The target was SsrA-binding protein from Orientia tsutsugamushi: MENYCKIVAQNRKAKFNYFIEDKMEAGIVLQGSELKSIRSGKVSIEDSYAAESSNEIFLYNSYIGEYKQANRFNHVPRRVRKLLLHRKEIQKIIGKLSVQGCTLVALSIYFNSKNKVKVELGLAKGKKQYDKRYAIKEQEWKKQQARIMRNKF

The starting binder was a nanobody (VHH): QLQLVESGGGLVQAGGSMRLSCAASGTYTPYKMGWHRQAPGKQRELVARISAFDPIYDDSVKGRFTISRDNTKNTVYLQMNSLKVEDTAVYYCAALVARAGGYGLEYKQYWGQGTQVTVSS

Residues were numbered sequentially along each chain, rather than by an antibody convention. The site comprised a strand surface bearing target Tyr18, Tyr49, Phe58, Tyr60, Thr103 and Val105, loops carrying Asn61 and Arg78, and a helical stretch leading through Trp141 and Gln145 to the terminal Phe153. The binder's CDR1 lay against target Tyr60, Asn61 and Arg78, its CDR2 met target Ser53 and Phe58, and its CDR3 spanned the strands and the helix.

All structures and effects on binding came from computation, not experiment. Each mutant carried one replacement in the binder and was compared with the parent, the best design up to that point.

## Mutant 1: Tyr31Phe

Tyr31Phe removed the hydroxyl from a CDR1 ring that rested against target Tyr49, Ala51 and Tyr60. The replacement was predicted to be neutral, and the parent was kept. Phenylalanine retained the same partners, suggesting that the ring mattered more than its hydroxyl.

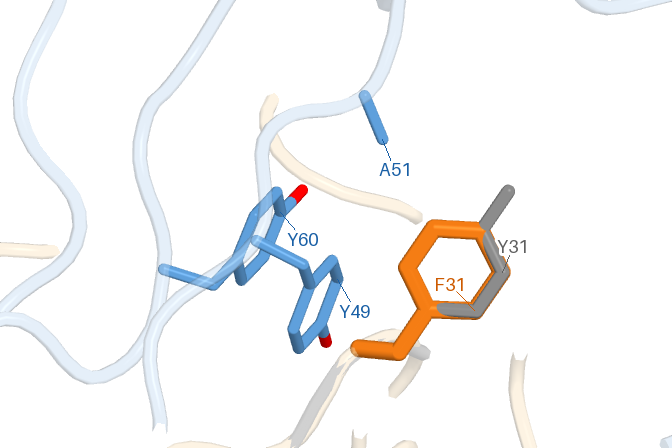
Tyr31Phe, with the old side chain in gray, the new one in orange, and target Tyr49, Ala51 and Tyr60 in blue. Dashes in these pictures mark polar contacts in a single prediction; the discussion ignores those that don't recur across predictions.

## Mutant 2: Gln109Phe

Gln109Phe put an aromatic ring in place of a CDR3 glutamine that contacted target Phe153. The mutant matched the parent in silico and was set aside. The new ring also met target Phe153, as did binder Leu46, but the aromatic pairing brought no evident net benefit.

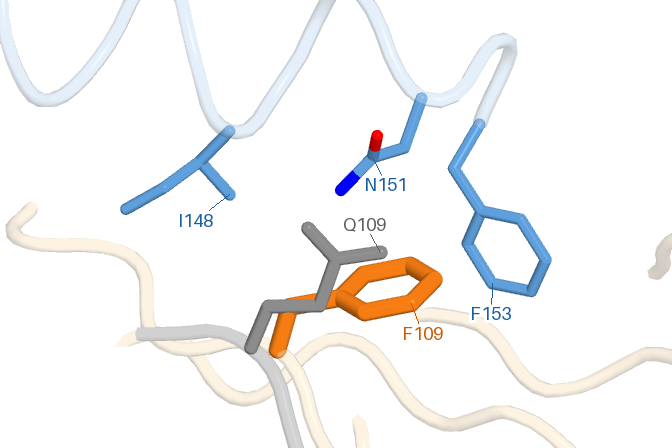
Gln109Phe with target Ile148, Asn151 and Phe153.

## Mutant 3: Lys32Arg

In CDR1, Lys32Arg altered a residue that only grazed target Phe153. Predicted binding was essentially unchanged, so lysine stayed. Arginine made fuller contact with that ring, while the hydrogen bond from binder Ser51 to target Ser53 disappeared, possibly offsetting the gain.

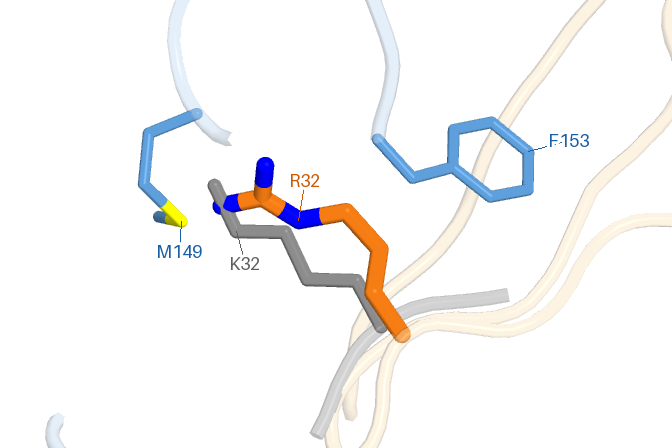
Lys32Arg with target Met149 and Phe153.

## Mutant 4: Leu105Tyr

Leu105Tyr enlarged a CDR3 side chain seated against target Tyr49 and Thr103. It was predicted to be tolerated but was not adopted. Tyrosine kept those contacts and hydrogen-bonded to the backbone of target Ala50 and Leu104. The loss of a main-chain bond between binder Gly102 and target Lys128 may have cancelled any benefit.

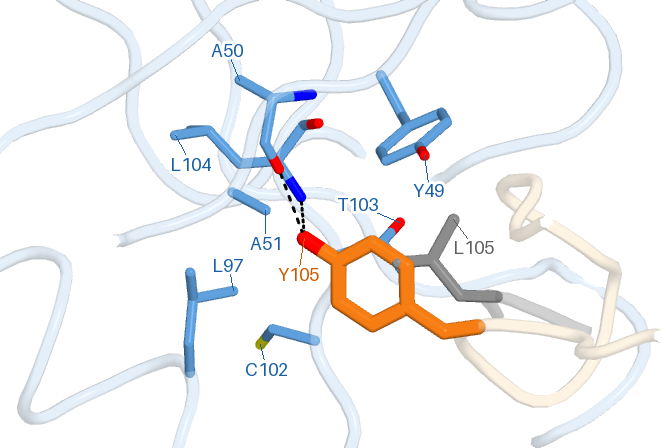
Leu105Tyr with target Tyr49, Ala50, Thr103 and Leu104.

## Mutant 5: Tyr107Gln

Tyr107Gln replaced a CDR3 residue that leaned on target Gln145 and bonded to it through the binder backbone. The mutant performed like the parent in silico and was not retained. Glutamine found no lasting partner, and contacts shifted elsewhere, so this tyrosine appeared dispensable.

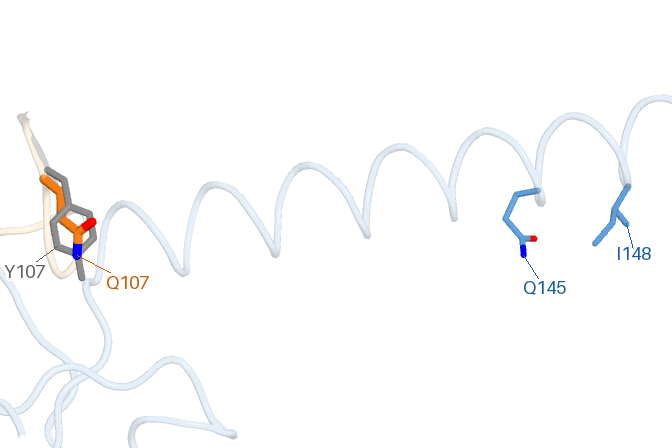
Tyr107Gln with target Gln145 and Ile148.

## Mutant 6: Ala100Leu

Ala100Leu extended a small CDR3 side chain that touched target Tyr18. This mutant was predicted to bind more tightly and became the parent. Leucine kept the contact with target Tyr18 and also reached target Val105. It probably covered a hydrophobic patch that a methyl group was too short to fill, outweighing lost packing of binder His36 and Tyr107.

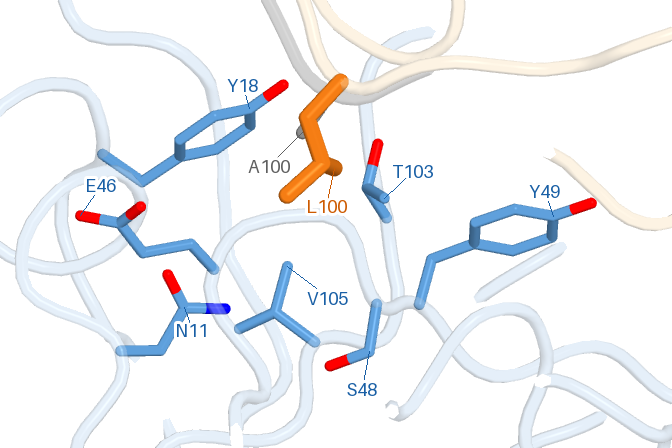
Ala100Leu with target Tyr18, Tyr49, Thr103 and Val105.

## Mutant 7: Ala52Gly

Ala52Gly deleted a CDR2 methyl group that lay against target Phe58. The change was predicted to be neutral and was not carried forward. Glycine merely brushed target Ser53 and Tyr60, but neighboring binder Phe53 gained contact with target Val80, which may have compensated.

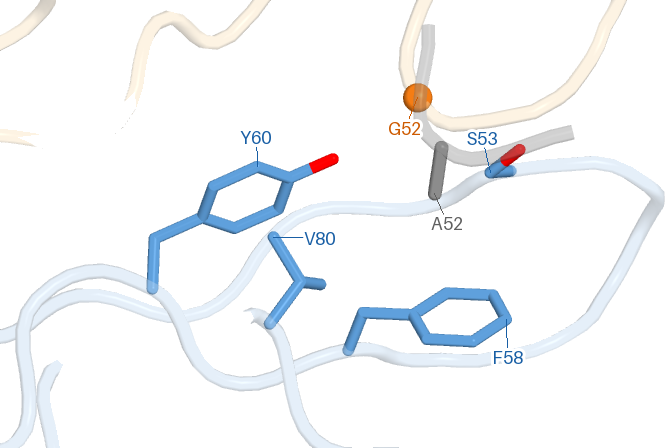
Ala52Gly with target Ser53, Phe58, Tyr60 and Val80.

## Mutant 8: Gln109Pro

Gln109Pro constrained the backbone where glutamine had contacted target Phe153. Proline was predicted to be tolerated, leaving the parent in place. It met target Ile148 instead, while binder Arg49 gained hydrogen bonds to the backbone of target Lys152 and Phe153. The target's terminus seemed able to settle in several comparable arrangements.

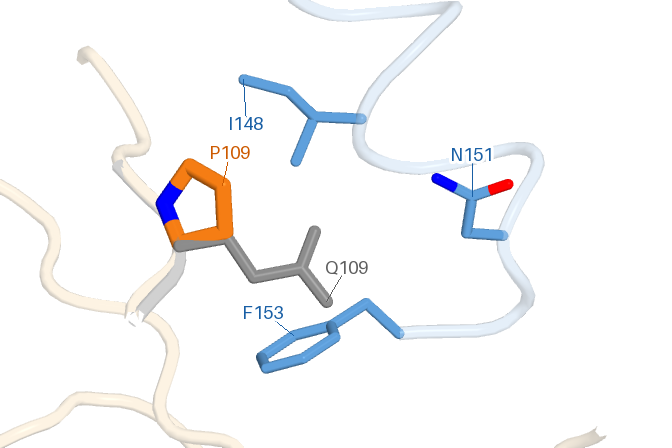
Gln109Pro with target Ile148, Asn151 and Phe153.

## Mutant 9: Leu100Asn

Leu100Asn exchanged the leucine bridging target Tyr18 and Val105 for a polar residue of similar size. The mutant underperformed in silico, and leucine was retained. Asparagine still touched target Tyr18 and hydrogen-bonded to it and to the backbone of target Ser48, but lost target Val105. The new bonds probably could not repay the lost hydrophobic contact and the cost of stripping water from an amide.

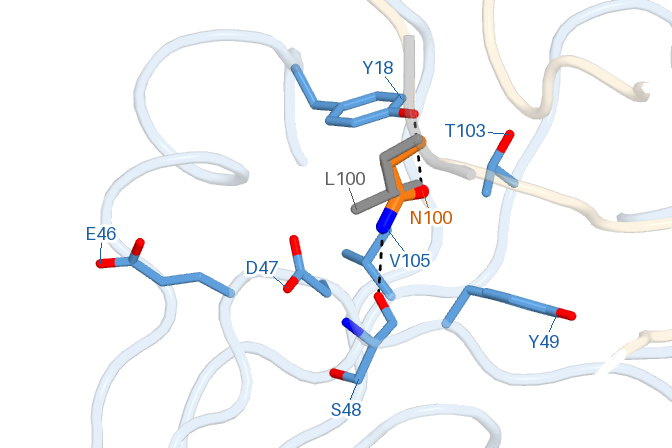
Leu100Asn with target Tyr18, Ser48 and Val105.

## Mutant 10: Tyr107Phe

Tyr107Phe took the hydroxyl from a residue that, in this parent, touched target Met149 and bonded through its backbone to target Gln145. Binding was predicted to be about the same, and tyrosine stayed. Phenylalanine preserved the bond and lay along target Gln145, Ile148 and Met149. As with glutamine, side-chain identity seemed to matter little here.

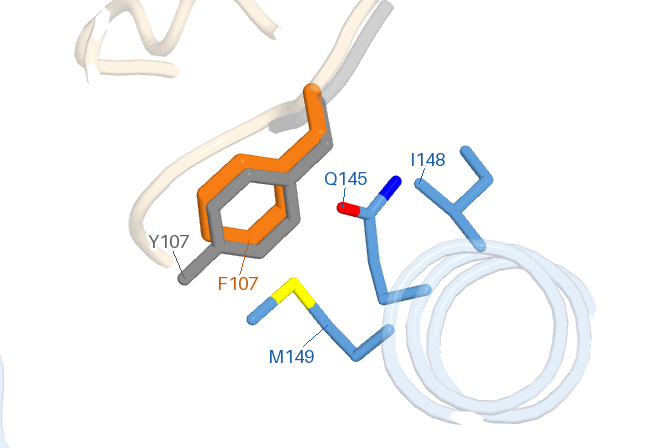
Tyr107Phe with target Gln145, Ile148 and Met149.

## Mutant 11: Gly104Leu

Gly104Leu added a side chain to a CDR3 glycine whose backbone hydrogen-bonded to target Tyr18. The replacement was predicted to be deleterious and was dropped. Leucine reached target Trp141 and Lys142, but the bond to Tyr18 vanished, as did that between the backbone of binder Tyr103 and target Gln129. The added bulk likely disturbed a loop shape that glycine had allowed.

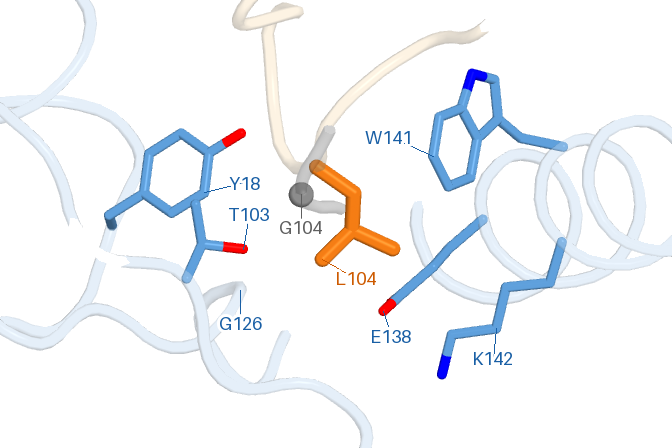
Gly104Leu with target Tyr18, Trp141 and Lys142.

## Mutant 12: Ala98Pro

Ala98Pro changed a CDR3 alanine resting on target Tyr49. The mutant was predicted to bind far more weakly and was discarded. Proline still touched that tyrosine, and the contacts did not explain so large a loss. Proline restricts backbone angles and lacks an amide hydrogen, either of which might have unsettled the loop.

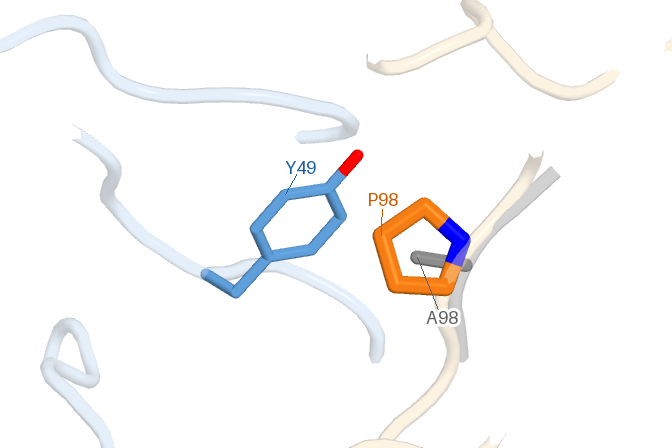
Ala98Pro with target Tyr49.

## Mutant 13: Thr29His

Thr29His replaced a CDR1 threonine that hydrogen-bonded through its backbone to target Asn61 and through its hydroxyl to the backbone of target Arg78. Histidine was predicted to be damaging, so the parent stood. It kept the former bond and gained contact with target Tyr60 and Val80, but lost the bond to Arg78, while binder Ala52 parted from target Phe58. Extra packing apparently could not substitute for a well-placed hydroxyl.

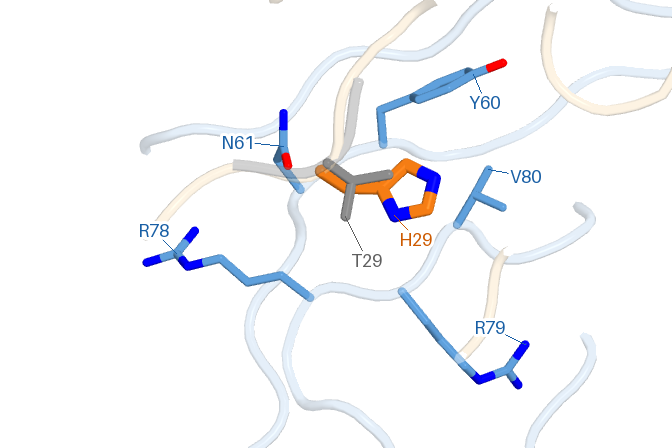
Thr29His with target Tyr60, Asn61, Arg78 and Val80.

## Mutant 14: Gln109Asp

Gln109Asp introduced a shorter, acidic residue where glutamine met target Phe153. The predicted effect was neutral, and the parent was unchanged. Aspartate scarcely reached the ring, implying that the original contact contributed little.

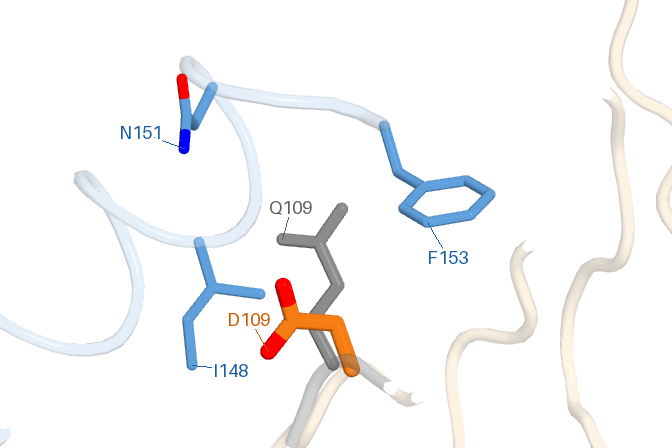
Gln109Asp with target Ile148, Asn151 and Phe153.

## Mutant 15: Thr29Asp

Thr29Asp placed a carboxylate at the position bonded to target Asn61 and the backbone of target Arg78. This mutant was predicted to bind worse and was not kept. Only the backbone bond to Asn61 survived. Charged aspartate cannot donate a side-chain hydrogen bond as threonine does, and the loss shared with histidine pointed to the Arg78 bond as the likely cause.

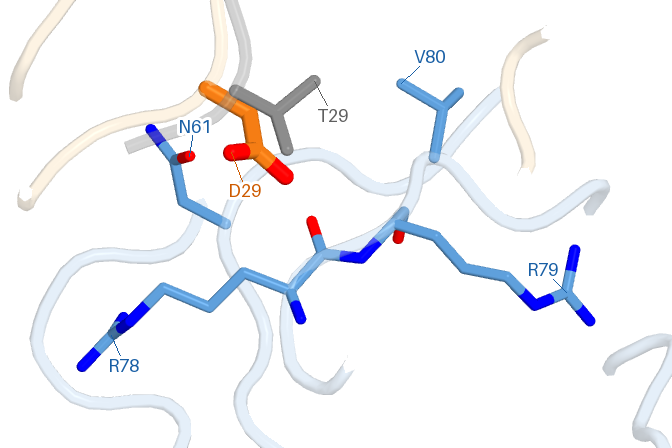
Thr29Asp with target Asn61, Arg78, Arg79 and Val80.

## Mutant 16: Ser51Asp

Ser51Asp placed a carboxylate at a CDR2 position that hydrogen-bonded to target Ser53. The mutant outperformed the parent in silico and succeeded it. Aspartate maintained the bond, binder Asp54 lost its own to the same serine, and the backbone of binder Leu100 gained one to target Lys13. A charged acceptor may have suited the serine better, although the contacts did not establish the cause.

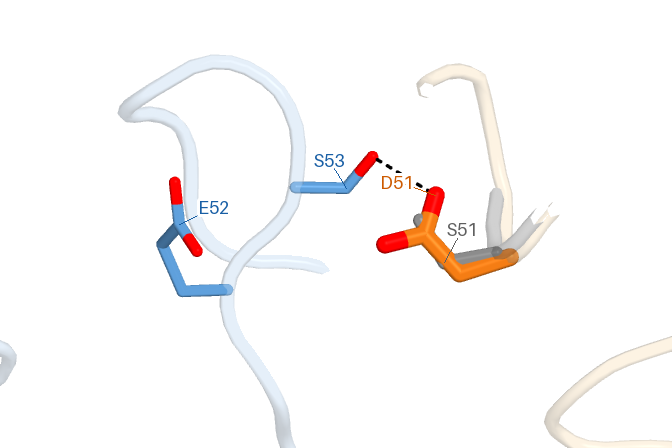
Ser51Asp with target Glu52 and Ser53.

## The resulting design and the target's preferences

The best design combined Ala100Leu and Ser51Asp and was predicted to bind far better than the starting nanobody.

Its sequence was: QLQLVESGGGLVQAGGSMRLSCAASGTYTPYKMGWHRQAPGKQRELVARIDAFDPIYDDSVKGRFTISRDNTKNTVYLQMNSLKVEDTAVYYCAALVARLGGYGLEYKQYWGQGTQVTVSS

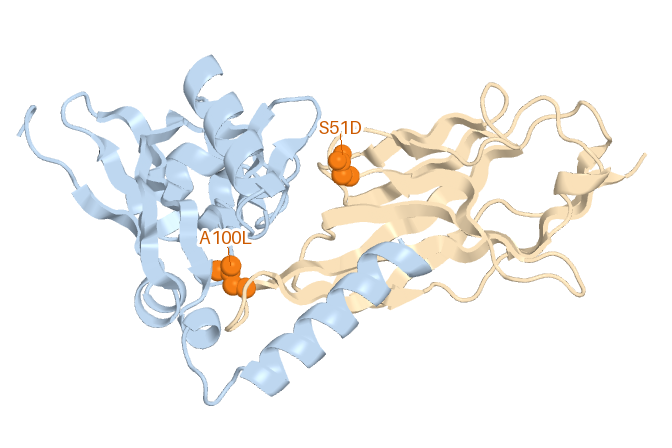
The final complex, with the target in pale blue, the binder in pale orange, and the Ala100Leu and Ser51Asp side chains as orange spheres.

The predictions favored a hydrophobic side chain at binder position 100 long enough to span target Tyr18 and Val105, and aspartate at 51 facing target Ser53. They also favored keeping threonine at 29 for its bond to the target backbone, glycine at 104, and alanine over proline at 98. Either tested aromatic ring served at 31, and leucine or tyrosine at 105, both positions lying against target Tyr49. Binder Phe53 on target Phe58 and binder Tyr103 along target Lys137, Glu138 and Trp141 also supported the modelled interface, though neither was varied.

Binder positions 107 and 109, facing the target's terminal region, accepted diverse side chains without predicted gain, and 32 and 52 each accepted a conservative change. The predictions disfavored proline at 98 most strongly, along with bulk at 104, a polar amide at 100 and loss of the hydroxyl at 29. Overall, they favored filling the hydrophobic patch beside target Tyr18 while preserving the backbone hydrogen bonds that appeared to seat CDR1 and CDR3.